# Substitutions in a minibinder against a bacterial cysteine-rich small domain-containing protein

Target sequence: MDESWRDKNYSHFSHRECEFFPCHQGVDEASFNCLFCYCPLYLMGDQCGGNFTYTASGIKDCSGCTIPHRPENYGYIIQKFSKAASKQSRET

Starting binder, 90 residues: GPYSRREALERAARIMVELRDNPNLSEEERRRLKIRIQEIAVEYARDRLARMPGLSPGERIESFFIDVQQIIMAGIFAAHNGDMELFLNQ

In silico complex, binder last:
């Protein structure tokens, strides 16, 4: 099990005072990560790699997704976000 | 609002660098600083939305996510490589 995230104190926290904590099922509450509560990959649409649906009105619903709440995914999320953010300048 | 974009970015970055560099923070102090970063990002995003009439509900959600993630990610980049200086010198 990759636990390198435990040594990066800035990469995770649990907001146990939140009224909705834990807001998703299937993640260990002891290490439930709230740093990315508003997922950085949300606007990637279908390419986010997560578990989502769209409501009848077209709003992306990520209530079934655990990716941003698993602390071991910190590096994955940073890399995917950074790659998307820098892609435009490198393609020219 | 309580913060300009630059102020929100600077505050988030300083907190993240403090979390990275200060070995003397207690676990509770670390938790409160991390919550504070999220509060700064949310306060900024809410203030900006209050000044943007005419957005659909979907557009408001997307704008909120963009604003919050920009503040959080800038803090993370600063903690990793000092990217705060690059970001502020654009």
């Amino acid at each position: 099990m990759d636990e390198s995230w435990r040594d990066k104190n800035y990469s995770h926290f649990s907001h146990r005072e939140c009224e909705f904590f834990p807001c998703h099922q299937g993640v260990d509450e002891a290490s439930f990560n709230c740093l990315f509560c508003y997922c950085p990959l949300y606007l990637m649409g279908d390419q986010c790699g997560g578990n989502f649906t769209y409501t009848a009105s077209g709003i992306k619903d990520c209530s079934g997704c655990t990716i941003p709440h698993r602390p071991e995914n910190y590096g994955y999320i940073i890399q995917k976000f950074s790659k998307a953010a820098s892609k435009q300048s490198r393609e020219t | 609002g309580p913060y300009s974009r630059r102020e929100a970015l600077e505050r988030a970055a300083r907190i993240m660098v403090e979390l990275r560099d200060n070995p003397n923070l207690s676990e509770e102090e670390r938790r409160r600083l991390k919550i504070r970063i999220q509060e700064i990002a949310v306060e900024y995003a809410r203030d900006r939305l209050a000044r943007m009439p005419g957005l659909s509900p979907g557009e408001r959600i997307e704008s909120f996510f963009i604003d919050v993630q920009q503040i959080i990610m800038a803090g993370i980049f600063a903690a990793h490589n000092g990217d705060m200086e690059l970001f502020l010198n654009q």

The site on the target, a bacterial cysteine-rich small domain-containing protein, was largely aromatic and aliphatic. Binder helices 1 and 2 faced the target loop around Y10 and F13. Helix 3 lay across the target loop from L35 to P40 and reached helices bearing Y42, L43, Y74, I78 and F81. All structures and binding effects described here were computed rather than measured.

## Trial 1: K34->W

Binder K34, on helix 2, hydrogen-bonded to the backbone of target N9 and H12 and rested on F13. With K34->W, the design was predicted to bind about as well as before. W34 contacted target Y10, F13 and L35, so nonpolar contact may have offset the lost hydrogen bonds. The starting design remained the running best.

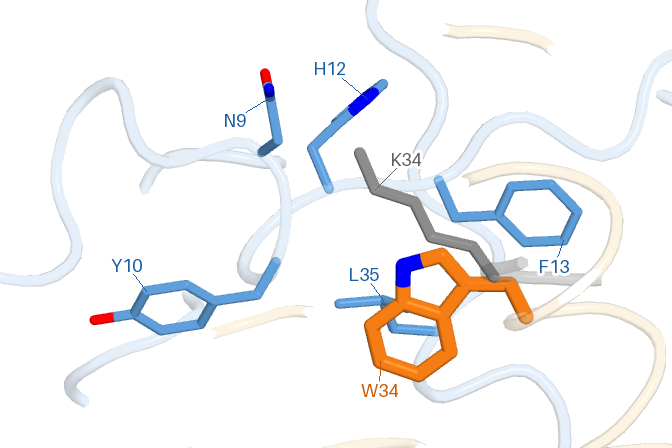
K34->W near target N9, Y10, H12, F13 and L35, with the old side chain gray, the new one orange and target residues blue. In every panel, a dashed line is a polar contact in that particular model; the text counts only contacts that most of the models share.

## Trial 2: I76->G

Binder I76, on helix 3, sat among target L35, F36, Y74 and I78. Predicted affinity for I76->G was lower than for the running best, and isoleucine was retained. The variant could not be placed reliably on the target. Glycine probably left this hydrophobic patch uncovered and may also have loosened the helix.

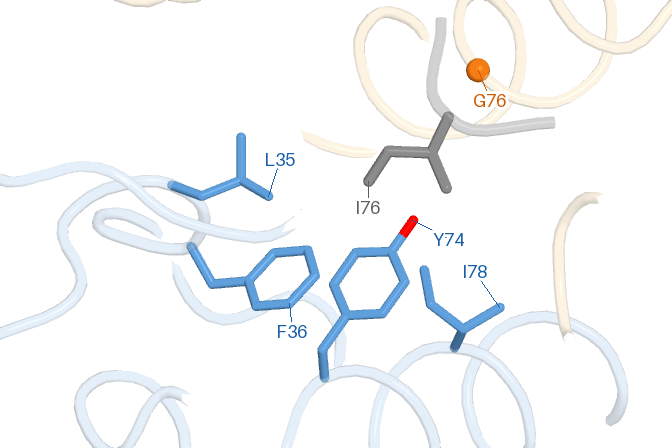
I76->G beside target L35, F36, Y74 and I78.

## Trial 3: Q69->N + H80->E

On binder helix 3, Q69 touched target P40 and F81, while H80 lay against and hydrogen-bonded to target Y74. Under this pair, computed affinity rose sharply, and the variant became the running best.

The shorter N69 kept target P40 and hydrogen-bonded to the Y38 backbone. E80 formed a salt bridge with target K8 and hydrogen bonds with Y10 and Y74. A carboxylate suits a lysine flanked by tyrosine hydroxyls, but either substitution, or both, could have supplied the gain.

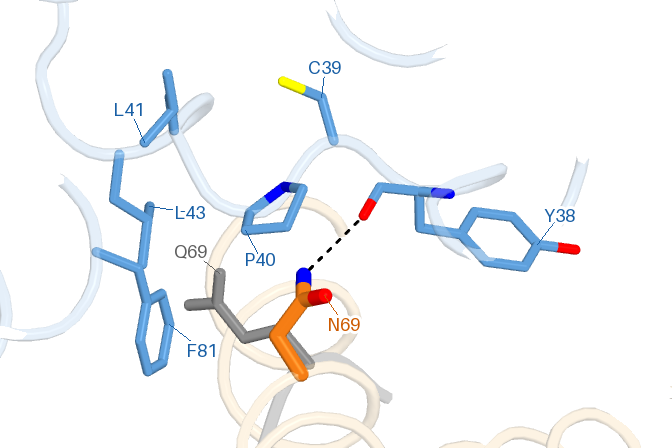
Q69->N with target Y38, C39, P40 and F81.

## Trial 4: E27->R + I66->V + I72->G + I76->R

Binder loop residue E27 grazed target N9. On helix 3, I66 contacted target L43, I72 met L35, and I76 met F36, Y74 and I78. Predicted binding under these substitutions was severely impaired, and they were discarded. No dependable arrangement of the complex emerged. Stripping one isoleucine and putting a charge in place of another plausibly disrupted the hydrophobic face.

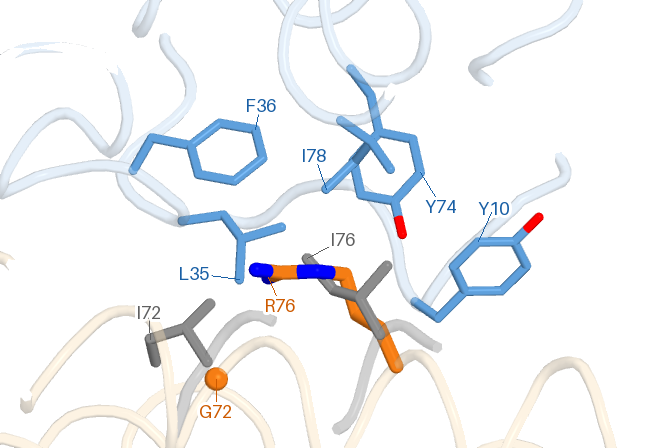
I76->R and I72->G near target L35, F36, Y74 and I78.

## Trial 5: M16->R + M73->A

Binder M16, on helix 1, rested on target Y10, and M73, on helix 3, spanned target P40, I78 and F81. Introduced together, the substitutions greatly compromised modelled affinity and were dropped. The binding geometry was uncertain. Alanine probably left a cavity, although arginine at position 16 may have shared the blame.

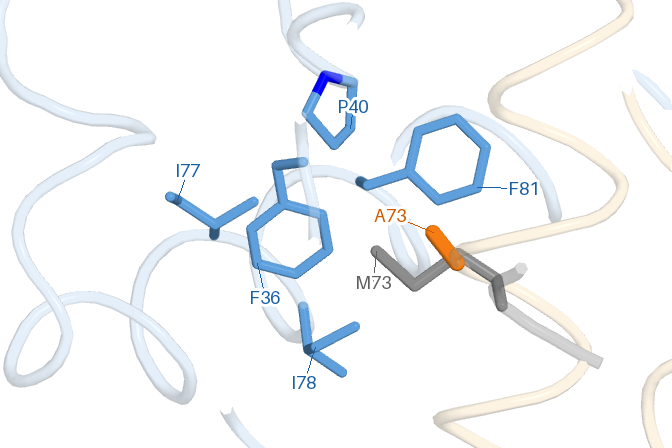
M73->A among target F36, P40, I78 and F81.

## Trial 6: K34->V + E80->I

Binder K34 bonded to the backbone of target N9 and H12, while E80 engaged target K8, Y10 and Y74. The variant's predicted engagement with the target faded markedly, so the running best stood. V34 contacted only target F13, and I80 merely brushed Y10, Y74 and I78. Neither side chain can form hydrogen bonds or salt bridges, a likely cause of the combined loss.

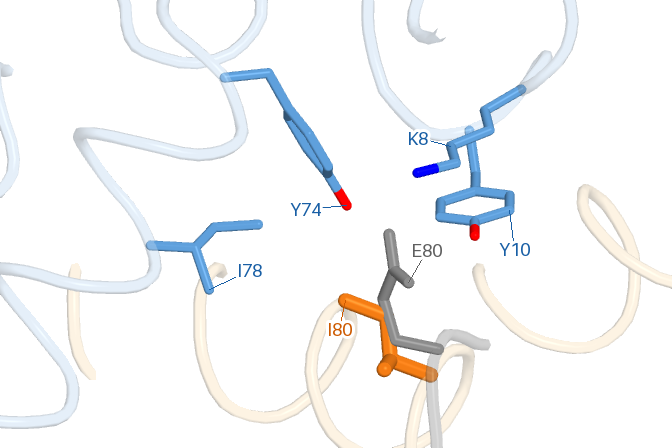
E80->I beside target K8, Y10, Y74 and I78.

## Trial 7: R30->M

Binder R30, on helix 2, leaned on target N9. With R30->M, the binder was expected to bind much as before, and the change was not kept. M30 also contacted N9, and a backbone hydrogen bond appeared between binder L19 and that residue. The arginine's charge therefore seemed dispensable.

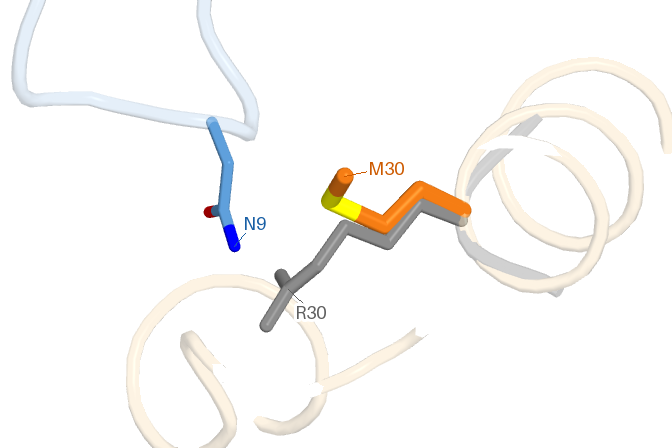
R30->M next to target N9.

## Trial 8: I35->F + A79->L

Binder I35, on helix 2, contacted target H15, and A79, on helix 3, contacted target Y10. Computed affinity was lower than that of the running best, and the pair was set aside. Both larger residues kept their partners, but binder R30 lost target N9, and E80 no longer lay against target K8. Added bulk may have displaced neighbouring contacts.

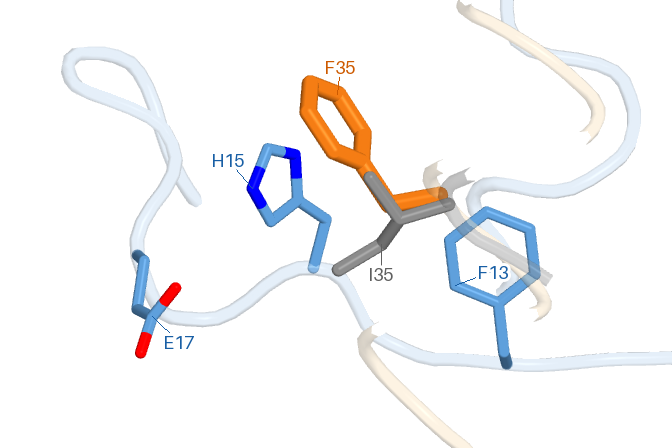
I35->F with target F13, H15 and E17.

## Trial 9: G58->E

Binder G58, on helix 3, made only glancing contact with target I59. Under G58->E, predicted affinity hardly moved, and glycine stayed. E58 settled against that strand residue but formed no salt bridge, suggesting that extra contact at this edge was worth little.

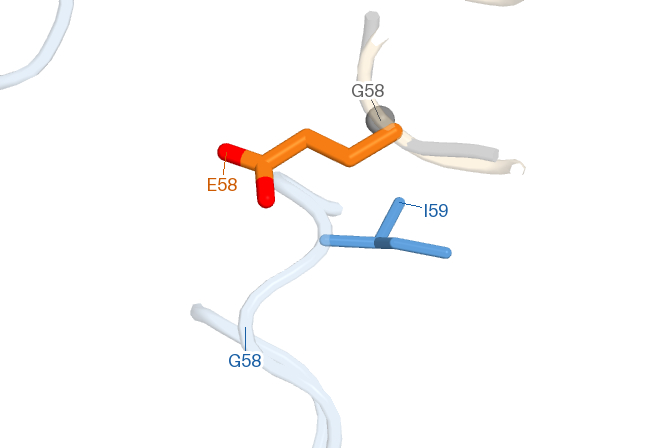
Binder G58->E near target G58 and I59.

## Trial 10: R30->H + I61->F + I72->M + E80->W

Binder R30 touched target N9. On helix 3, I61 met target Y42 and I59, I72 met L35, and E80 engaged K8, Y10 and Y74. Modelled binding under this set was impaired, and none of it was carried forward.

H30 and M72 scarcely reached the target, and F61 kept only I59. W80 still touched target Y10 and hydrogen-bonded to Y74 but lacked the salt bridge, while binder M16, L19 and R20 all lost target Y10. The large indole may have disturbed that region, though its effect was not isolated.

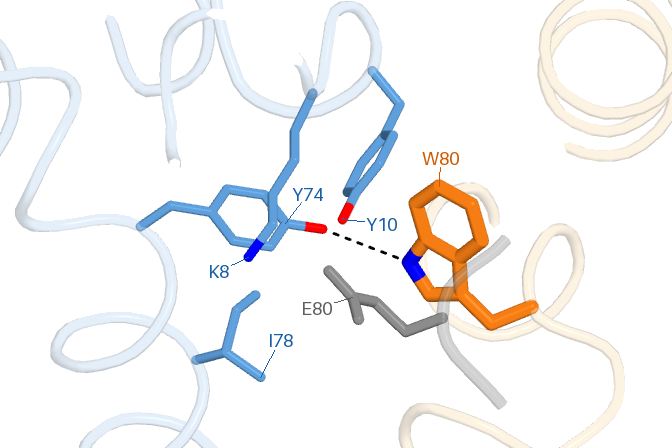
E80->W among target K8, Y10, Y74 and I78.

## Trial 11: E27->V

Binder E27, in a loop, only skimmed target N9. Introducing E27->V conserved the predicted affinity, leaving the running best unchanged. V27 had no persistent target contact, consistent with a position outside the main interface.

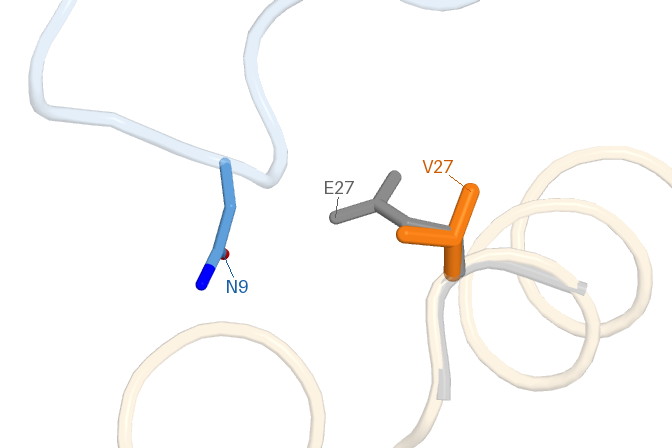
E27->V near target N9.

## Trial 12: L19->I + R30->P + R31->V + K34->Y

Binder L19, on helix 1, contacted target Y10. On helix 2, R30 touched target N9, R31 formed a salt bridge with E17, and K34 bonded to the N9 and H12 backbone. The variant's engagement with the target was predicted to strengthen, and it became the running best.

I19 contacted target N9, Y10 and F13, with a backbone hydrogen bond to N9. Y34 lay against target F13, C34 and L35 and bonded to the backbone of the latter two. P30 and V31 made only marginal contact. Closer packing around F13 may have outweighed the lost salt bridge, but no single substitution could be credited.

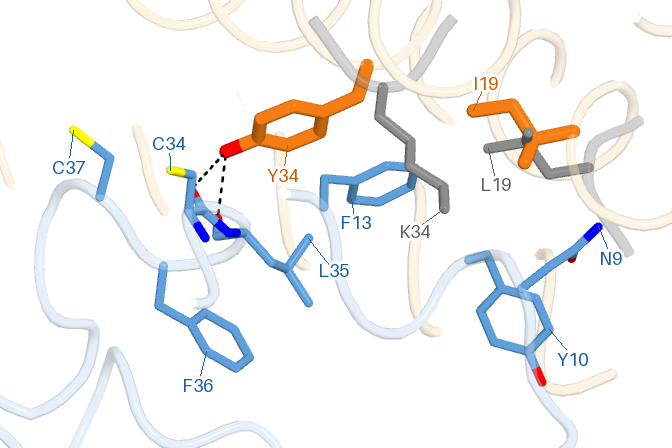
K34->Y and L19->I with target N9, Y10, F13, C34 and L35.

## Trial 13: N69->Y + F87->H

Binder N69 bonded to the backbone of target Y38 and touched P40 and F81. Binder F87, on helix 4, also met F81. With both replaced, the design was predicted to bind far worse and was rejected. Y69 contacted target C39, P40, L43 and F81 without the backbone bond, and H87 made no lasting contact. The tyrosine's wider reach apparently could not compensate for these losses.

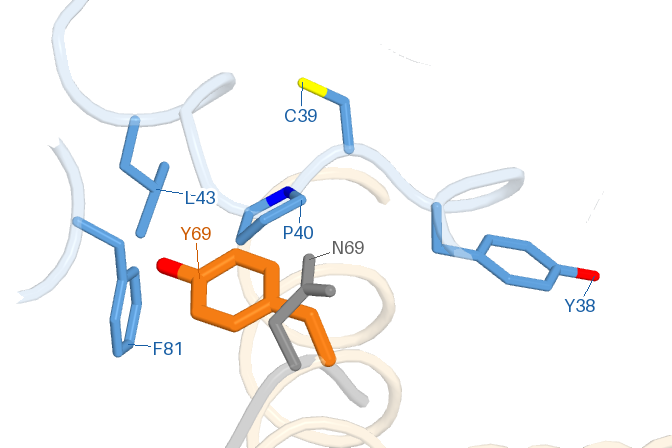
N69->Y beside target Y38, C39, P40, L43 and F81.

## Trial 14: Y34->L

Binder Y34 rested on target F13 and bonded to the backbone of C34 and L35. Predicted affinity for Y34->L was higher, making it the running best. L34 nestled against target Y10 and F13, binder V31 and I35 gained contact with F13, and binder Q38 took over the bond to the L35 backbone. Leucine may have let its neighbours close in, which the bulkier tyrosine and tryptophan perhaps hindered.

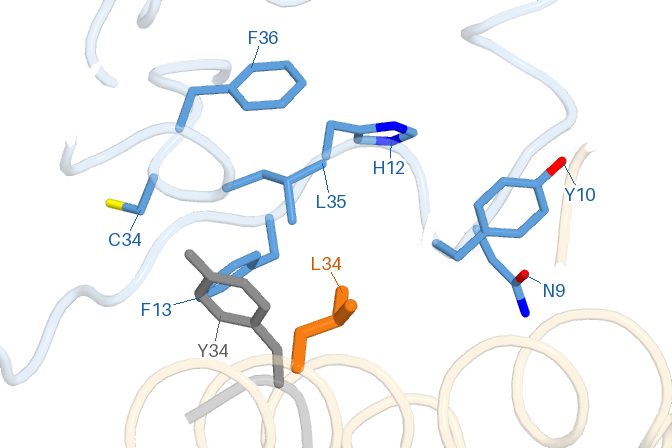
Y34->L near target Y10, F13, C34 and L35.

## Trial 15: V68->G + N69->W + I72->W + E80->M

On binder helix 3, V68 touched target Y38, N69 bonded to the Y38 and C39 backbone, I72 grazed L35, and E80 engaged K8, Y10 and Y74. Under these substitutions, computed affinity fell steeply, and all were discarded. No trustworthy placement was obtained. Lost polar anchors and crowding by the tryptophans were plausible causes.

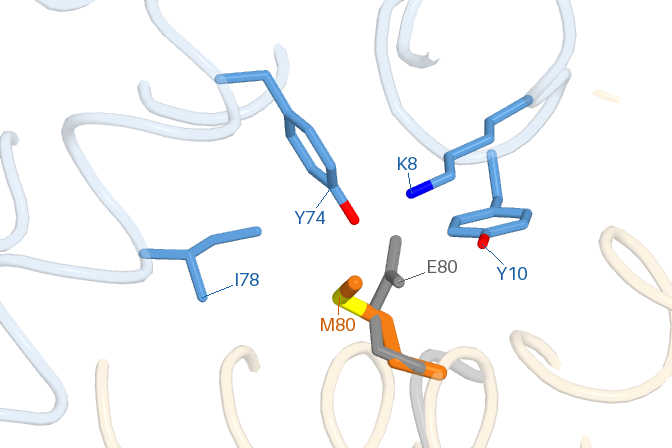
E80->M, with the variant overlaid on the earlier design's pose, near target K8, Y10, Y74 and I78.

## Trial 16: M16->L + L34->M + E62->F + V68->Y

Binder M16 contacted target Y10, and L34 met Y10 and F13. On helix 3, E62 touched target L43 and V68 touched Y38. Predicted binding under this set was preserved, and the running best stood. Each new residue kept those partners, and F62 added target Y42. Losses elsewhere, including the bond from binder Q38 to target L35, may have cancelled any gain.

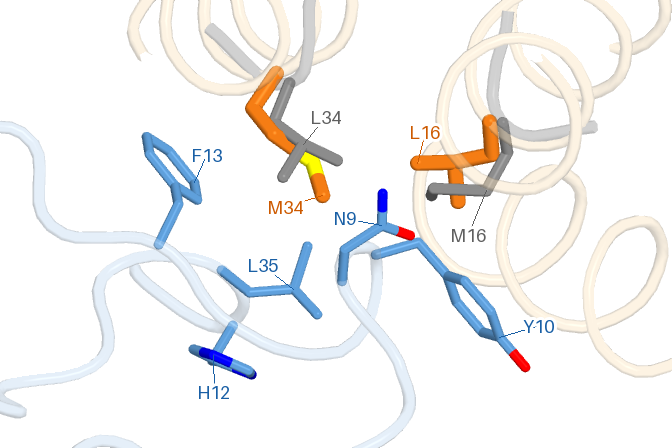
L34->M and M16->L with target N9, Y10, H12, F13 and L35.

## What the target favors in a binder

The best design came from trial 14 and was predicted to bind far better than the start. It carried L19->I + R30->P + R31->V + K34->L + Q69->N + H80->E.

Final binder: GPYSRREALERAARIMVEIRDNPNLSEEEPVRLLIRIQEIAVEYARDRLARMPGLSPGERIESFFIDVNQIIMAGIFAAENGDMELFLNQ

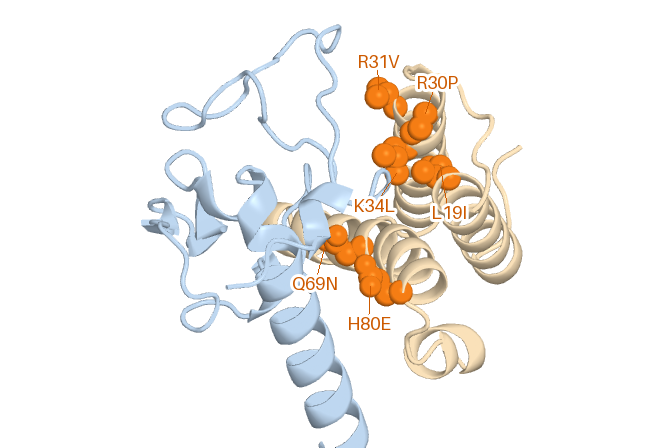
The final complex, with the target pale blue, the binder pale orange and side chains that differ from the start as orange spheres.

The predictions favored a hydrophobic face on binder helix 3, with M73 and I76 covering the target patch around F36 and I78. Binder F64, F65 and V68 surrounded target Y38, and F87 met target F81. Polar anchors accompanied this face: a short amide at binder position 69 for the target Y38 and C39 backbone, and a carboxylate at 80 for target K8, Y10 and Y74. Their separate contributions were never resolved.

Around target Y10 and F13, the predictions favored medium-sized aliphatic residues, most clearly leucine at binder position 34, alongside I19 and I35. The single substitutions at peripheral binder positions 27, 30 and 58 mattered little.

The predictions argued against glycine at binder position 76. On the evidence of combined substitutions only, they also disfavored replacing N69 or E80, truncating I72 or M73, placing a charge at 76, and enlarging positions 35 and 79 together.